The target, Cell wall-active antibiotics response 4TMS YvqF from Blastococcus (possibly just one domain): MSEPSWSSVVRRLRPWIVGWFSFQAVVALAGFFTAWRRNEGDATSTSIRRVVTHNGLELRPTNPDLSRLRVDLAMAGGEIDLTALPLPAHGIDLTVRMGMAGLAVRVPADWRVWWRFRGLGGIGADGAVQRTHDEHAADLRIHAVVVLGGLGVESGGLSASPPPG

The starting design, a 90-residue minibinder: DDEEELAELFRPMFIQMLRSAKGARPSSVISSFYYAIKGKKGFASEEDLEKLKALAKKAKEFDDNNPGEEPPEEIVEEFGDIMAKIFKNN

This is the structural model for those sequences.
């Protein structure tokens, strides 16, 4: 009764299999736990929070006083459309945490967008989006933590209307 | 050898992710990856980026004509193929 040398191949593959199932379990538990703490707000709110796992997100805020968006995605896809909003007076803070996910954020072309990104994946914008490196000057401030995902910032034209004079 | 094994892991992961995104437009998910990868200089070849852009356009055409429907298998599988190729080379 001797073990074949191929047992090293099984040992090599075992951590990857365990890692994949462990990752899926962590994502499901984290999503379930944070969804248990509840999503907050609707399209008319000044602060909105969404936790989405194994599903999709579509969000189109309409309150001109929107100040904060918090979005957590895992094994999911989403779209956030800010083109119904006028230029914000104090800017909007968008916090994104993504596992395996893709998120598209549409912004009016006249908004200045700032972002900070950490993790494995990427964030990018189409050429019509105005990127600023000054967080204080930004109309949209994005803080993103991504494990395996992509965050795209896309231009959606001009703001719905300028604020009254 | 390790590249090919990673590609074989990545392909089904990206396919599963796209299928799991019910309620989100498949084209929006694909385009988000296009912009994110385009922003990482040297991460993907121009050929692969153009394939991904073309797929996003194809998915948008489908989504516009078939709102709320699941994406065709052809689009889902091509997404997996492109993404696996991009990630196996990095």
């Amino acid at each position: 009764m001797s073990e074949p040398s191929w047992s090293s191949v099984v040992r090599r593959l075992r951590p990857w299999i365990v890692g994949w199932f462990s990752f899926q379990a962590v994502v499901a538990l984290a999503g379930f736990f944070t969804a248990w703490r509840r999503n907050e707000g609707d399209a008319t709110s000044t602060s909105i929070r969404r936790v989405v796992t194994h599903n999709g997100l579509e969000l189109r805020p309409t309150n001109p006083d929107l100040s904060r968006l918090r979005v957590d995605l895992a094994m999911a896809g989403g779209e956030i459309d800010l083109t119904a909003l006028p230029l914000p007076a104090h800017g909007i803070d968008l916090t994104v945490r993504m596992g395996m996910a893709g998120l598209a954020v549409r912004v009016p072309a006249d908004w200045r967008v700032w972002w900070r990104f950490r993790g494995l994946g990427g964030i990018g914008a189409d050429g019509a989006v105005q990127r600023t490196h000054d967080e204080h000057a930004a109309d949209l401030r994005i803080h993103a933590v991504v494990v395996l995902g992509g965050l795209g910032v896309e231009s959606g034209g001009l703001s719905a209307s300028p604020p009254p004079g | 050898d390790d590249e090919e094994e990673l590609a074989e892991l990545f392909r089904p992961m990206f396919i599963q992710m796209l299928r799991s995104a019910k309620g989100a437009r498949p084209s929006s998910v694909i385009s988000s990856f296009y912009y994110a990868i385009k922003g990482k200089k040297g991460f993907a070849s121009e050929e692969d980026l153009e394939k991904l852009k073309a797929l996003a356009k194809k998915a948008k055409e489908f989504d516009d004509n078939n709102p709320g429907e699941e994406p065709p298998e052809e689009i889902v599988e091509e997404f997996g193929d492109i993404m696996a190729k991009i990630f196996k080379n990095n």

The site has two parts. The binder's first helix lies along target Arg12, Trp20, Met75 and Met100, while the following loop and second helix cover glycine-rich target strands, flanked by Glu79 and Glu154. Every structure and binding verdict here comes from computation, with no experiment behind it. Each mutant is compared with the parent, the best design so far, and mutations are always in the binder.

The first mutant has tyrosine in place of Phe14, glutamate in place of Tyr35 and methionine in place of Ala36. Phe14 rests on target Met100, and the other two, in the second helix, cover the target's Gly122 to Asp126 stretch. The combination probably impairs binding severely. No reliable complex emerges. Glutamate may be repelled by target Asp126 and Glu154, and methionine may be too long, but neither is tested alone.

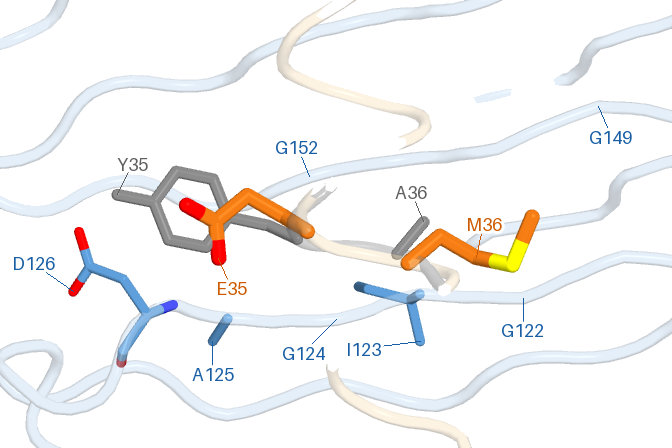
Glu35 and Met36 near target Gly122 to Asp126, with old side chains gray, new ones orange and target residues blue. Here and below, any dashes link polar atoms that lie close in one sampled model; the text follows the consensus of the predictions, so the two can differ.

Next is tyrosine in place of Gly23, a loop residue grazing target Gly56 and Glu58. Against the target, this makes for a worse binder in the model. The ring does settle on target Gly56, so the contacts don't explain the loss; perhaps the loop needs glycine's flexibility.

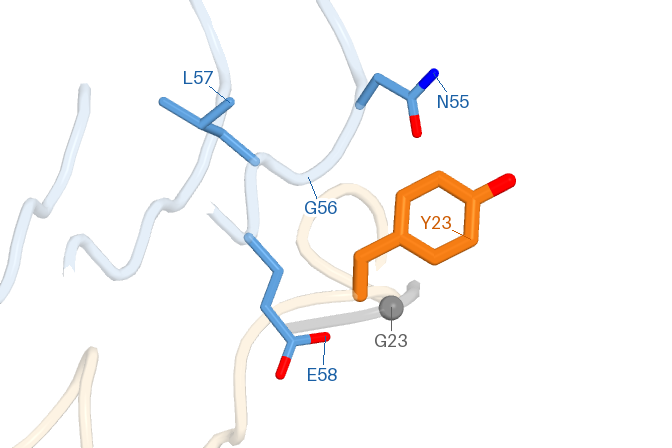
Tyrosine in place of Gly23, with target Asn55 to Glu58.

Another loop mutation puts glutamate in place of Arg25, which only brushes target Glu58 and Glu79. The binder bearing it is predicted to engage the target far less tightly than the parent does. It cannot be placed with confidence. Charge acts at a distance, so an acid beside those glutamates likely turns attraction into repulsion.

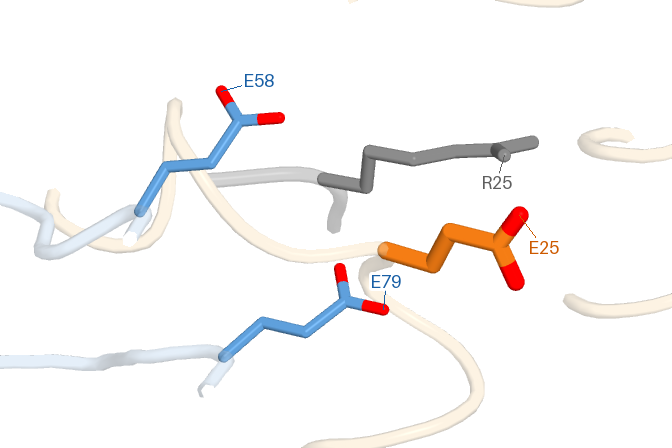
Glutamate in place of Arg25, with target Glu58 and Glu79.

In the second helix, Phe33 lies on target Ala101, Gly102, Gly149 and Gly150. Tyrosine in place of Phe33 is predicted to enhance affinity over the parent. The ring keeps its packing and the hydroxyl hydrogen-bonds to the backbone of target Ala101 and Leu148, while binder Ser32 gains a bond to the backbone of target Gly150. Glycine-rich surfaces leave their backbone accessible, which likely suits a flat ring with a polar tip. This mutant becomes the parent.

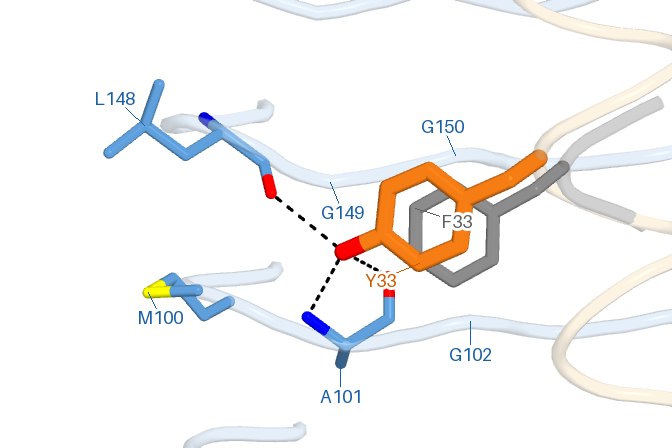
Tyrosine in place of Phe33, with target Met100 to Gly102 and Leu148 to Gly150.

The next mutant has arginine in place of Ser20, aspartate in place of Ser28, and tyrosine in place of both Val29 and Lys40. The old residues touch, respectively, target His54, Asn55 and Met75; Glu79; Gly77; and the Gly121 backbone. With these mutations, the binder may well bind far less avidly. No dependable pose is found. An acid facing target Glu79 and a bulky ring against Gly77 are both plausible causes.

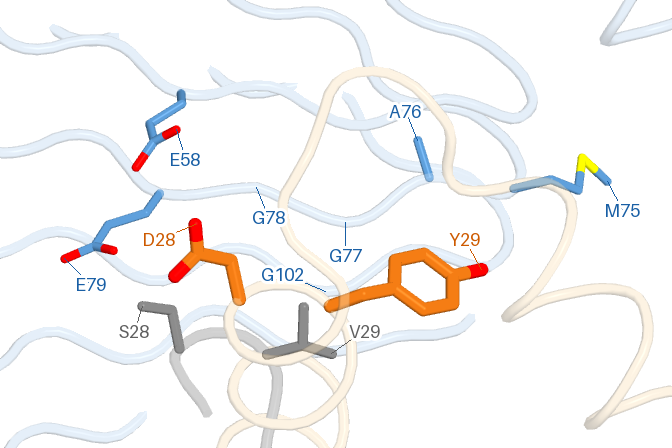
Asp28 and Tyr29, with target Glu58, Met75 to Glu79 and Gly102.

Back in the loop, Ala21 sits against target Ala76. Glutamate in place of Ala21 yields a much looser binder by prediction. The model no longer settles on a complex, probably because this close approach leaves little room for a long, charged side chain.

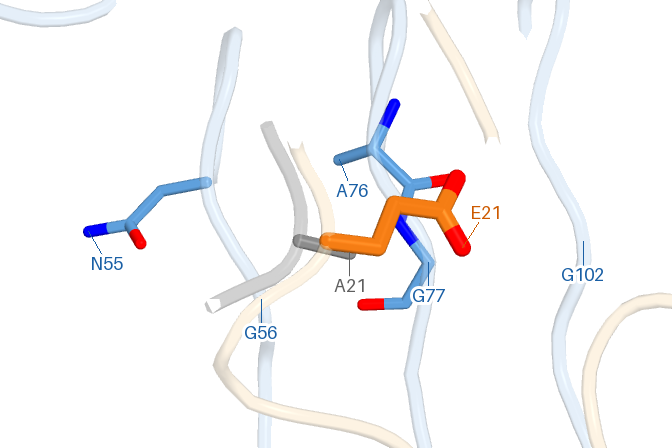
Glutamate in place of Ala21, with target Asn55, Gly56, Ala76, Gly77 and Gly102.

Then come leucine in place of Glu8, methionine in place of Phe14, arginine in place of Lys22 and leucine in place of Tyr35. Glu8 has no lasting contact, Phe14 meets target Met100, Lys22 skims target Asn55 and Gly56, and Tyr35 covers target Ala125, Asp126 and Glu154. Together they probably improve binding. Leu35 now packs against target Gly124 and Gly152 as well as Asp126 and Glu154, while the other three positions keep their previous roles. Leucine may fit the strands more closely, though the credit is shared. All four carry forward.

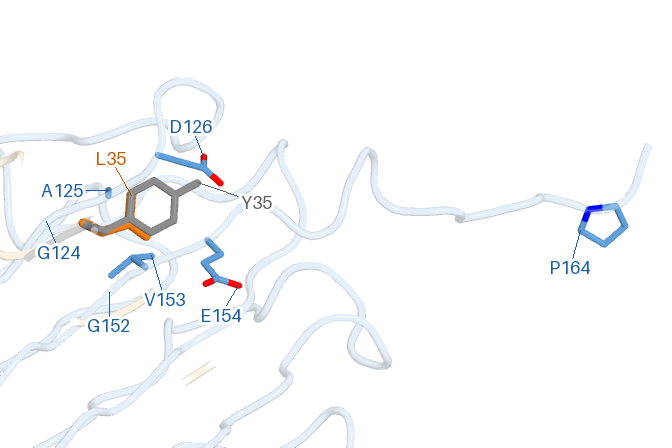
Leucine in place of Tyr35, with target Gly124 to Asp126 and Gly152 to Glu154.

Binder Ser32 nestles against target Gly102 and Leu103 and hydrogen-bonds to the backbone of Leu103 and Gly150. Aspartate in place of Ser32 makes for a far worse binder in the prediction. No convincing arrangement remains. The likely problem is burying a charge in a spot sized for a hydroxyl.

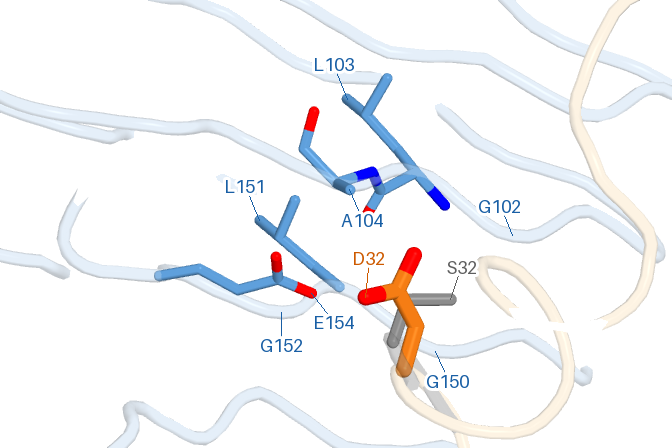
Aspartate in place of Ser32, with target Gly102 to Ala104 and Gly150 to Gly152.

Now take alanine in place of Ser20, glycine in place of Ala24, phenylalanine in place of Tyr33 and alanine in place of Gly80. Ser20 meets target His54 and Asn55, Ala24 lies on target Gly77 and Gly78, Tyr33 bonds to target Ala101 and Leu148, and Gly80 has no steady partner. This binder is expected to engage the target less tightly than the parent does. Ala20 keeps the serine's contacts, but Gly24 loses its packing and Phe33 lacks the hydroxyl's bonds. Those losses plausibly outweigh a new salt bridge from binder Arg25 to target Glu79.

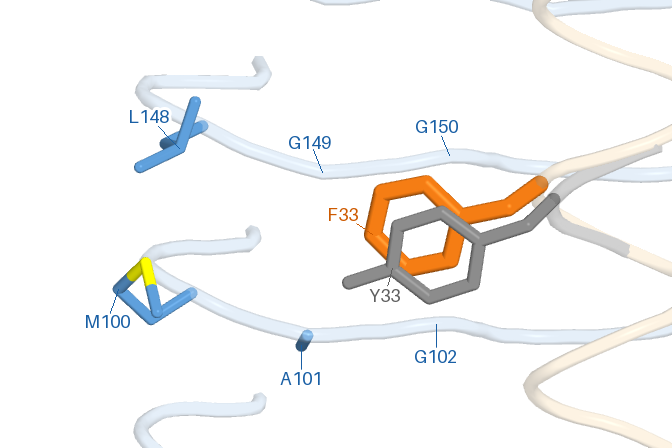
Phenylalanine in place of Tyr33, with target Met100 to Gly102 and Leu148 to Gly150.

Another mutant has tryptophan in place of Gln16, asparagine in place of Ser28 and serine in place of Ala36. Gln16, in the first helix, touches target Met75; Ser28 bonds to target Glu79; Ala36 rests on target Gly122, Ile123 and Gly150. Compared with the parent, the set is predicted to enhance affinity. The new tryptophan spreads across target Trp20, Phe21, Gln24 and Met75, hydrogen-bonding to Gln24. Asn28 packs on target Glu79 and Ala104 and bonds to Arg106, and Ser36 keeps alanine's contacts. Filling the aromatic patch is an appealing explanation, but no mutant isolates it. All three join the parent.

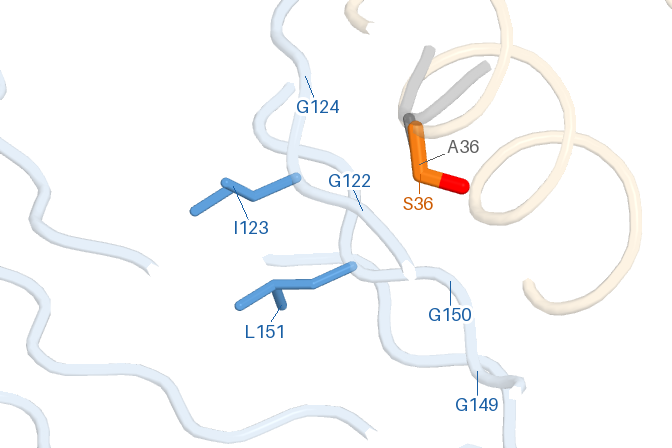
Serine in place of Ala36, with target Gly122 to Gly124 and Gly149 to Leu151.

Next come glutamate in place of Asp1, phenylalanine in place of Met13 and isoleucine in place of Leu35. Asp1 has no regular contact, Met13 lies against target Trp20 and Met100, and Leu35 against target Asp126, Gly152 and Glu154. With these, the binder may well bind much less avidly. Its placement becomes uncertain. A rigid ring at 13 or branching near the helix backbone at 35 could spoil the fit.

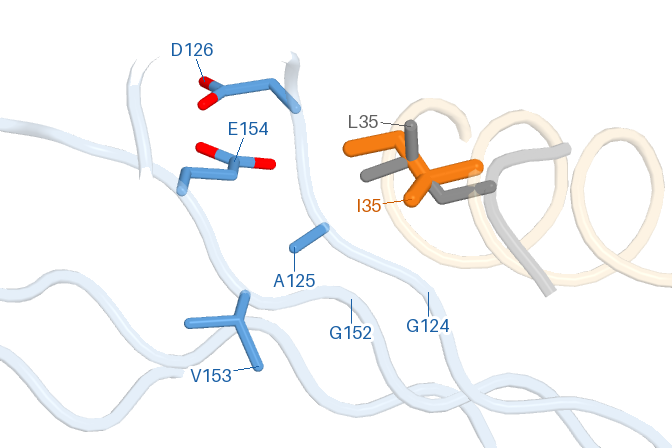
Isoleucine in place of Leu35, with target Gly124 to Asp126 and Gly152 to Glu154.

Tryptophan in place of Met13 changes only that contact with target Trp20 and Met100. It yields a looser predicted binder. The ring reaches the same partners, but binder Trp16 loses target Phe21 and its bond to Gln24, and binder Leu9 loses target Leu13. The extra bulk seems to displace its neighbours along the helix.

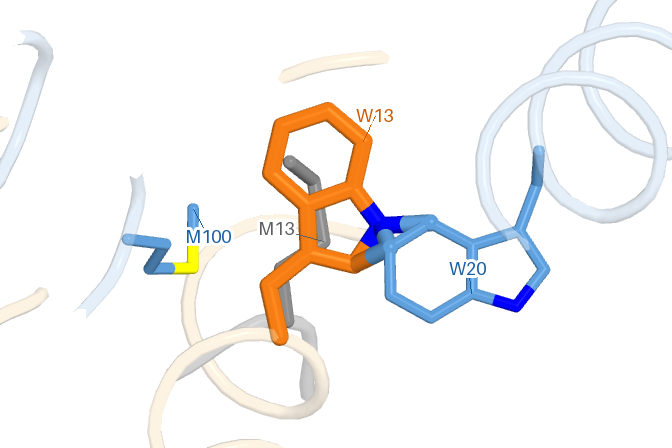
Tryptophan in place of Met13, with target Trp20 and Met100.

Consider glutamine in place of Trp16, isoleucine in place of Ser20 and proline in place of Arg22. Binder Trp16 covers the aromatic patch, Ser20 pairs backbones with target Asn55, and Arg22 in this parent bonds to the backbone of target His54 and Gly56. The combination probably impairs binding greatly. Gln16 retains only target Met75, and the backbone bonds at 20 and 22 vanish. Proline has no amide hydrogen to donate, so the loop's pairing likely suffers along with the helix's packing.

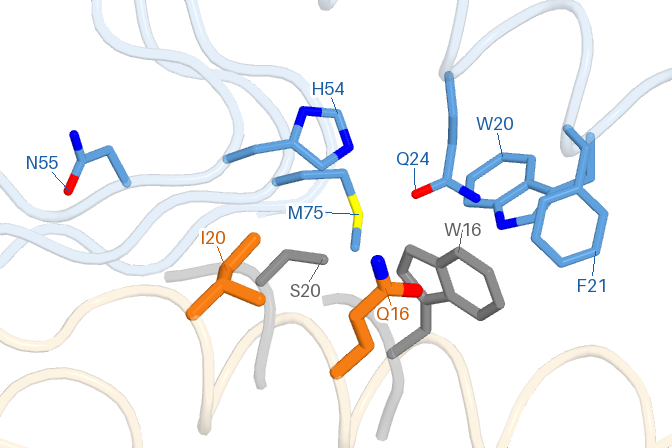
Gln16 and Ile20, with target Trp20, Phe21, Gln24, His54, Asn55 and Met75.

The following mutant has tyrosine in place of both Leu6 and Leu8, and lysine in place of Ser32. Leu6 leans on target Trp16, Leu8 just reaches target Trp6, and Ser32 now bonds to the backbone of target Leu103 and Ala104. Against the target, this makes for a much worse modelled binder. No trustworthy pose appears. The tyrosines may contribute, but lysine, like aspartate, suggests that position 32 has no room for a larger, charged residue.

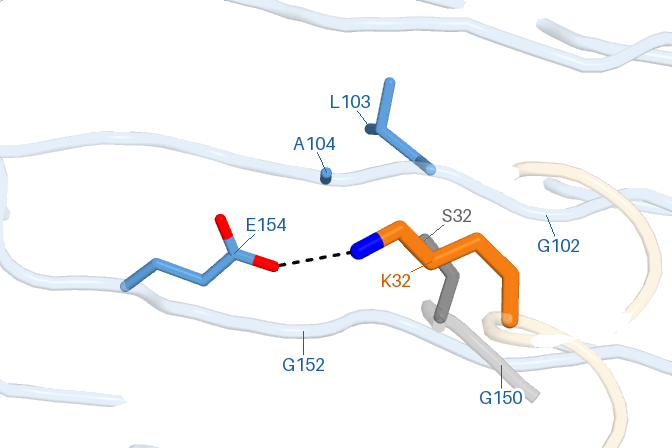
Lysine in place of Ser32, with target Gly102 to Ala104, Gly150, Gly152 and Glu154.

Then there is threonine in place of Ala21, phenylalanine in place of Leu35 and proline in place of Ser36. Ala21 touches target Ala76, Leu35 target Asp126, Gly152 and Glu154, and Ser36 target Gly122, Ile123 and Gly150. This binder is predicted to engage the target far less tightly than the parent does. The complex is not confidently resolved. Proline could distort the second helix, and the larger residues at 21 and 35 could crowd the strands.

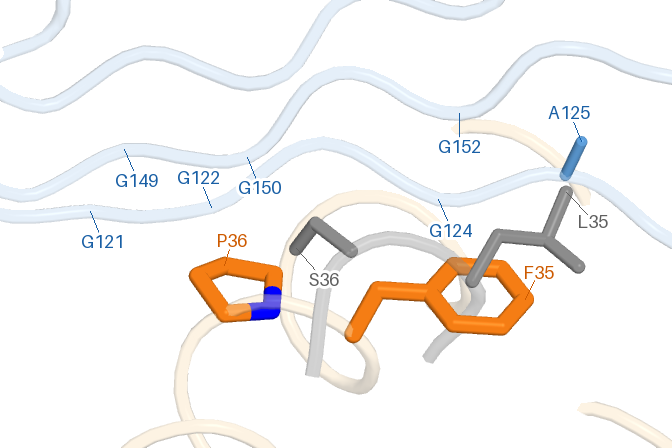
Phe35 and Pro36, with target Gly121, Gly122, Gly124, Ala125, Gly149, Gly150 and Gly152.

Take also aspartate in place of Glu5, valine in place of Ala21 and phenylalanine in place of Tyr33. Glu5 forms a salt bridge with target Arg12, Ala21 meets target Ala76, and Tyr33 bonds to target Ala101 and Leu148. The set is predicted to reduce affinity sharply. Asp5 keeps the bridge and adds target Trp16, and Val21 adds target Gly77, but Phe33 loses its hydrogen bonds and binder Trp16 slips off target Gln24. The missing hydroxyl likely matters, and valine may shift the loop.

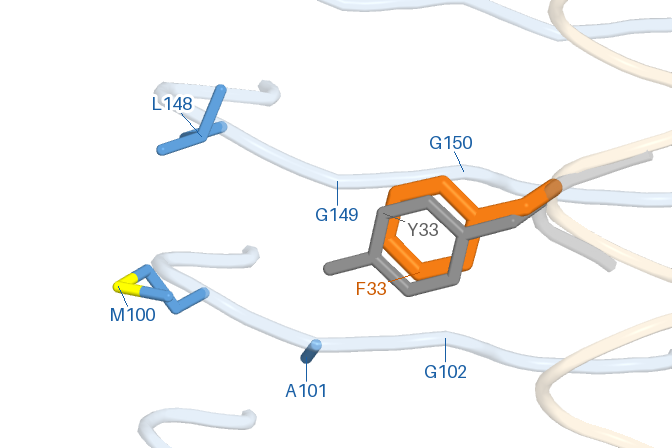
Phenylalanine in place of Tyr33, with target Met100 to Gly102 and Leu148 to Gly150.

The best design overall carries Leu8, Met14, Trp16, Arg22, Asn28, Tyr33, Leu35 and Ser36. Its interface is modelled with confidence, and it is predicted to bind far better than the starting design.

Its sequence: DDEEELALLFRPMMIWMLRSARGARPSNVISSYYLSIKGKKGFASEEDLEKLKALAKKAKEFDDNNPGEEPPEEIVEEFGDIMAKIFKNN

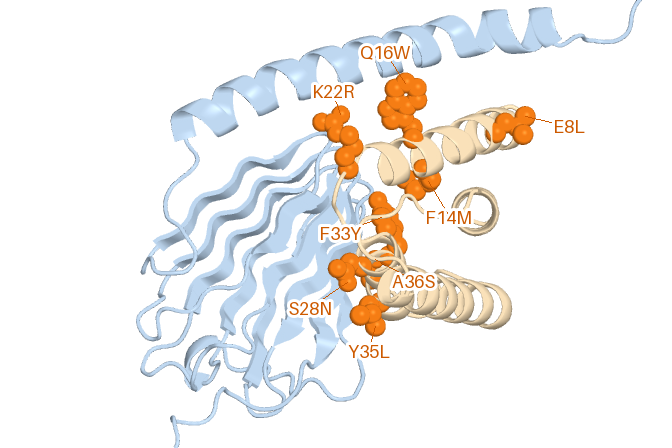
The whole complex, target pale blue and binder pale orange, with side chains that differ from the start as orange spheres.

The predictions favor a binder that fits closely against this target's exposed backbone. Tyrosine at binder position 33 has the clearest support, lying flat on the glycines and bonding to target Ala101 and Leu148. Around it they favor small residues at 21, 24, 32 and 36, glycine at 23, and a loop whose positions 20 and 22 can pair with the backbone of target His54 to Gly56. The first helix does best with an acid at 5 facing target Arg12, flexible methionines at 13 and 14 on target Met100, and tryptophan at 16 on the aromatic patch. Met14 and Trp16, like Asn28 and Leu35, are supported only in combination with other mutations.

The predictions disfavor acids at binder positions 21, 25 and 32 and a bulky ring at 13 or 23. Less certainly, they argue against acids at 28 and 35, lysine at 32, and proline at 22 or 36.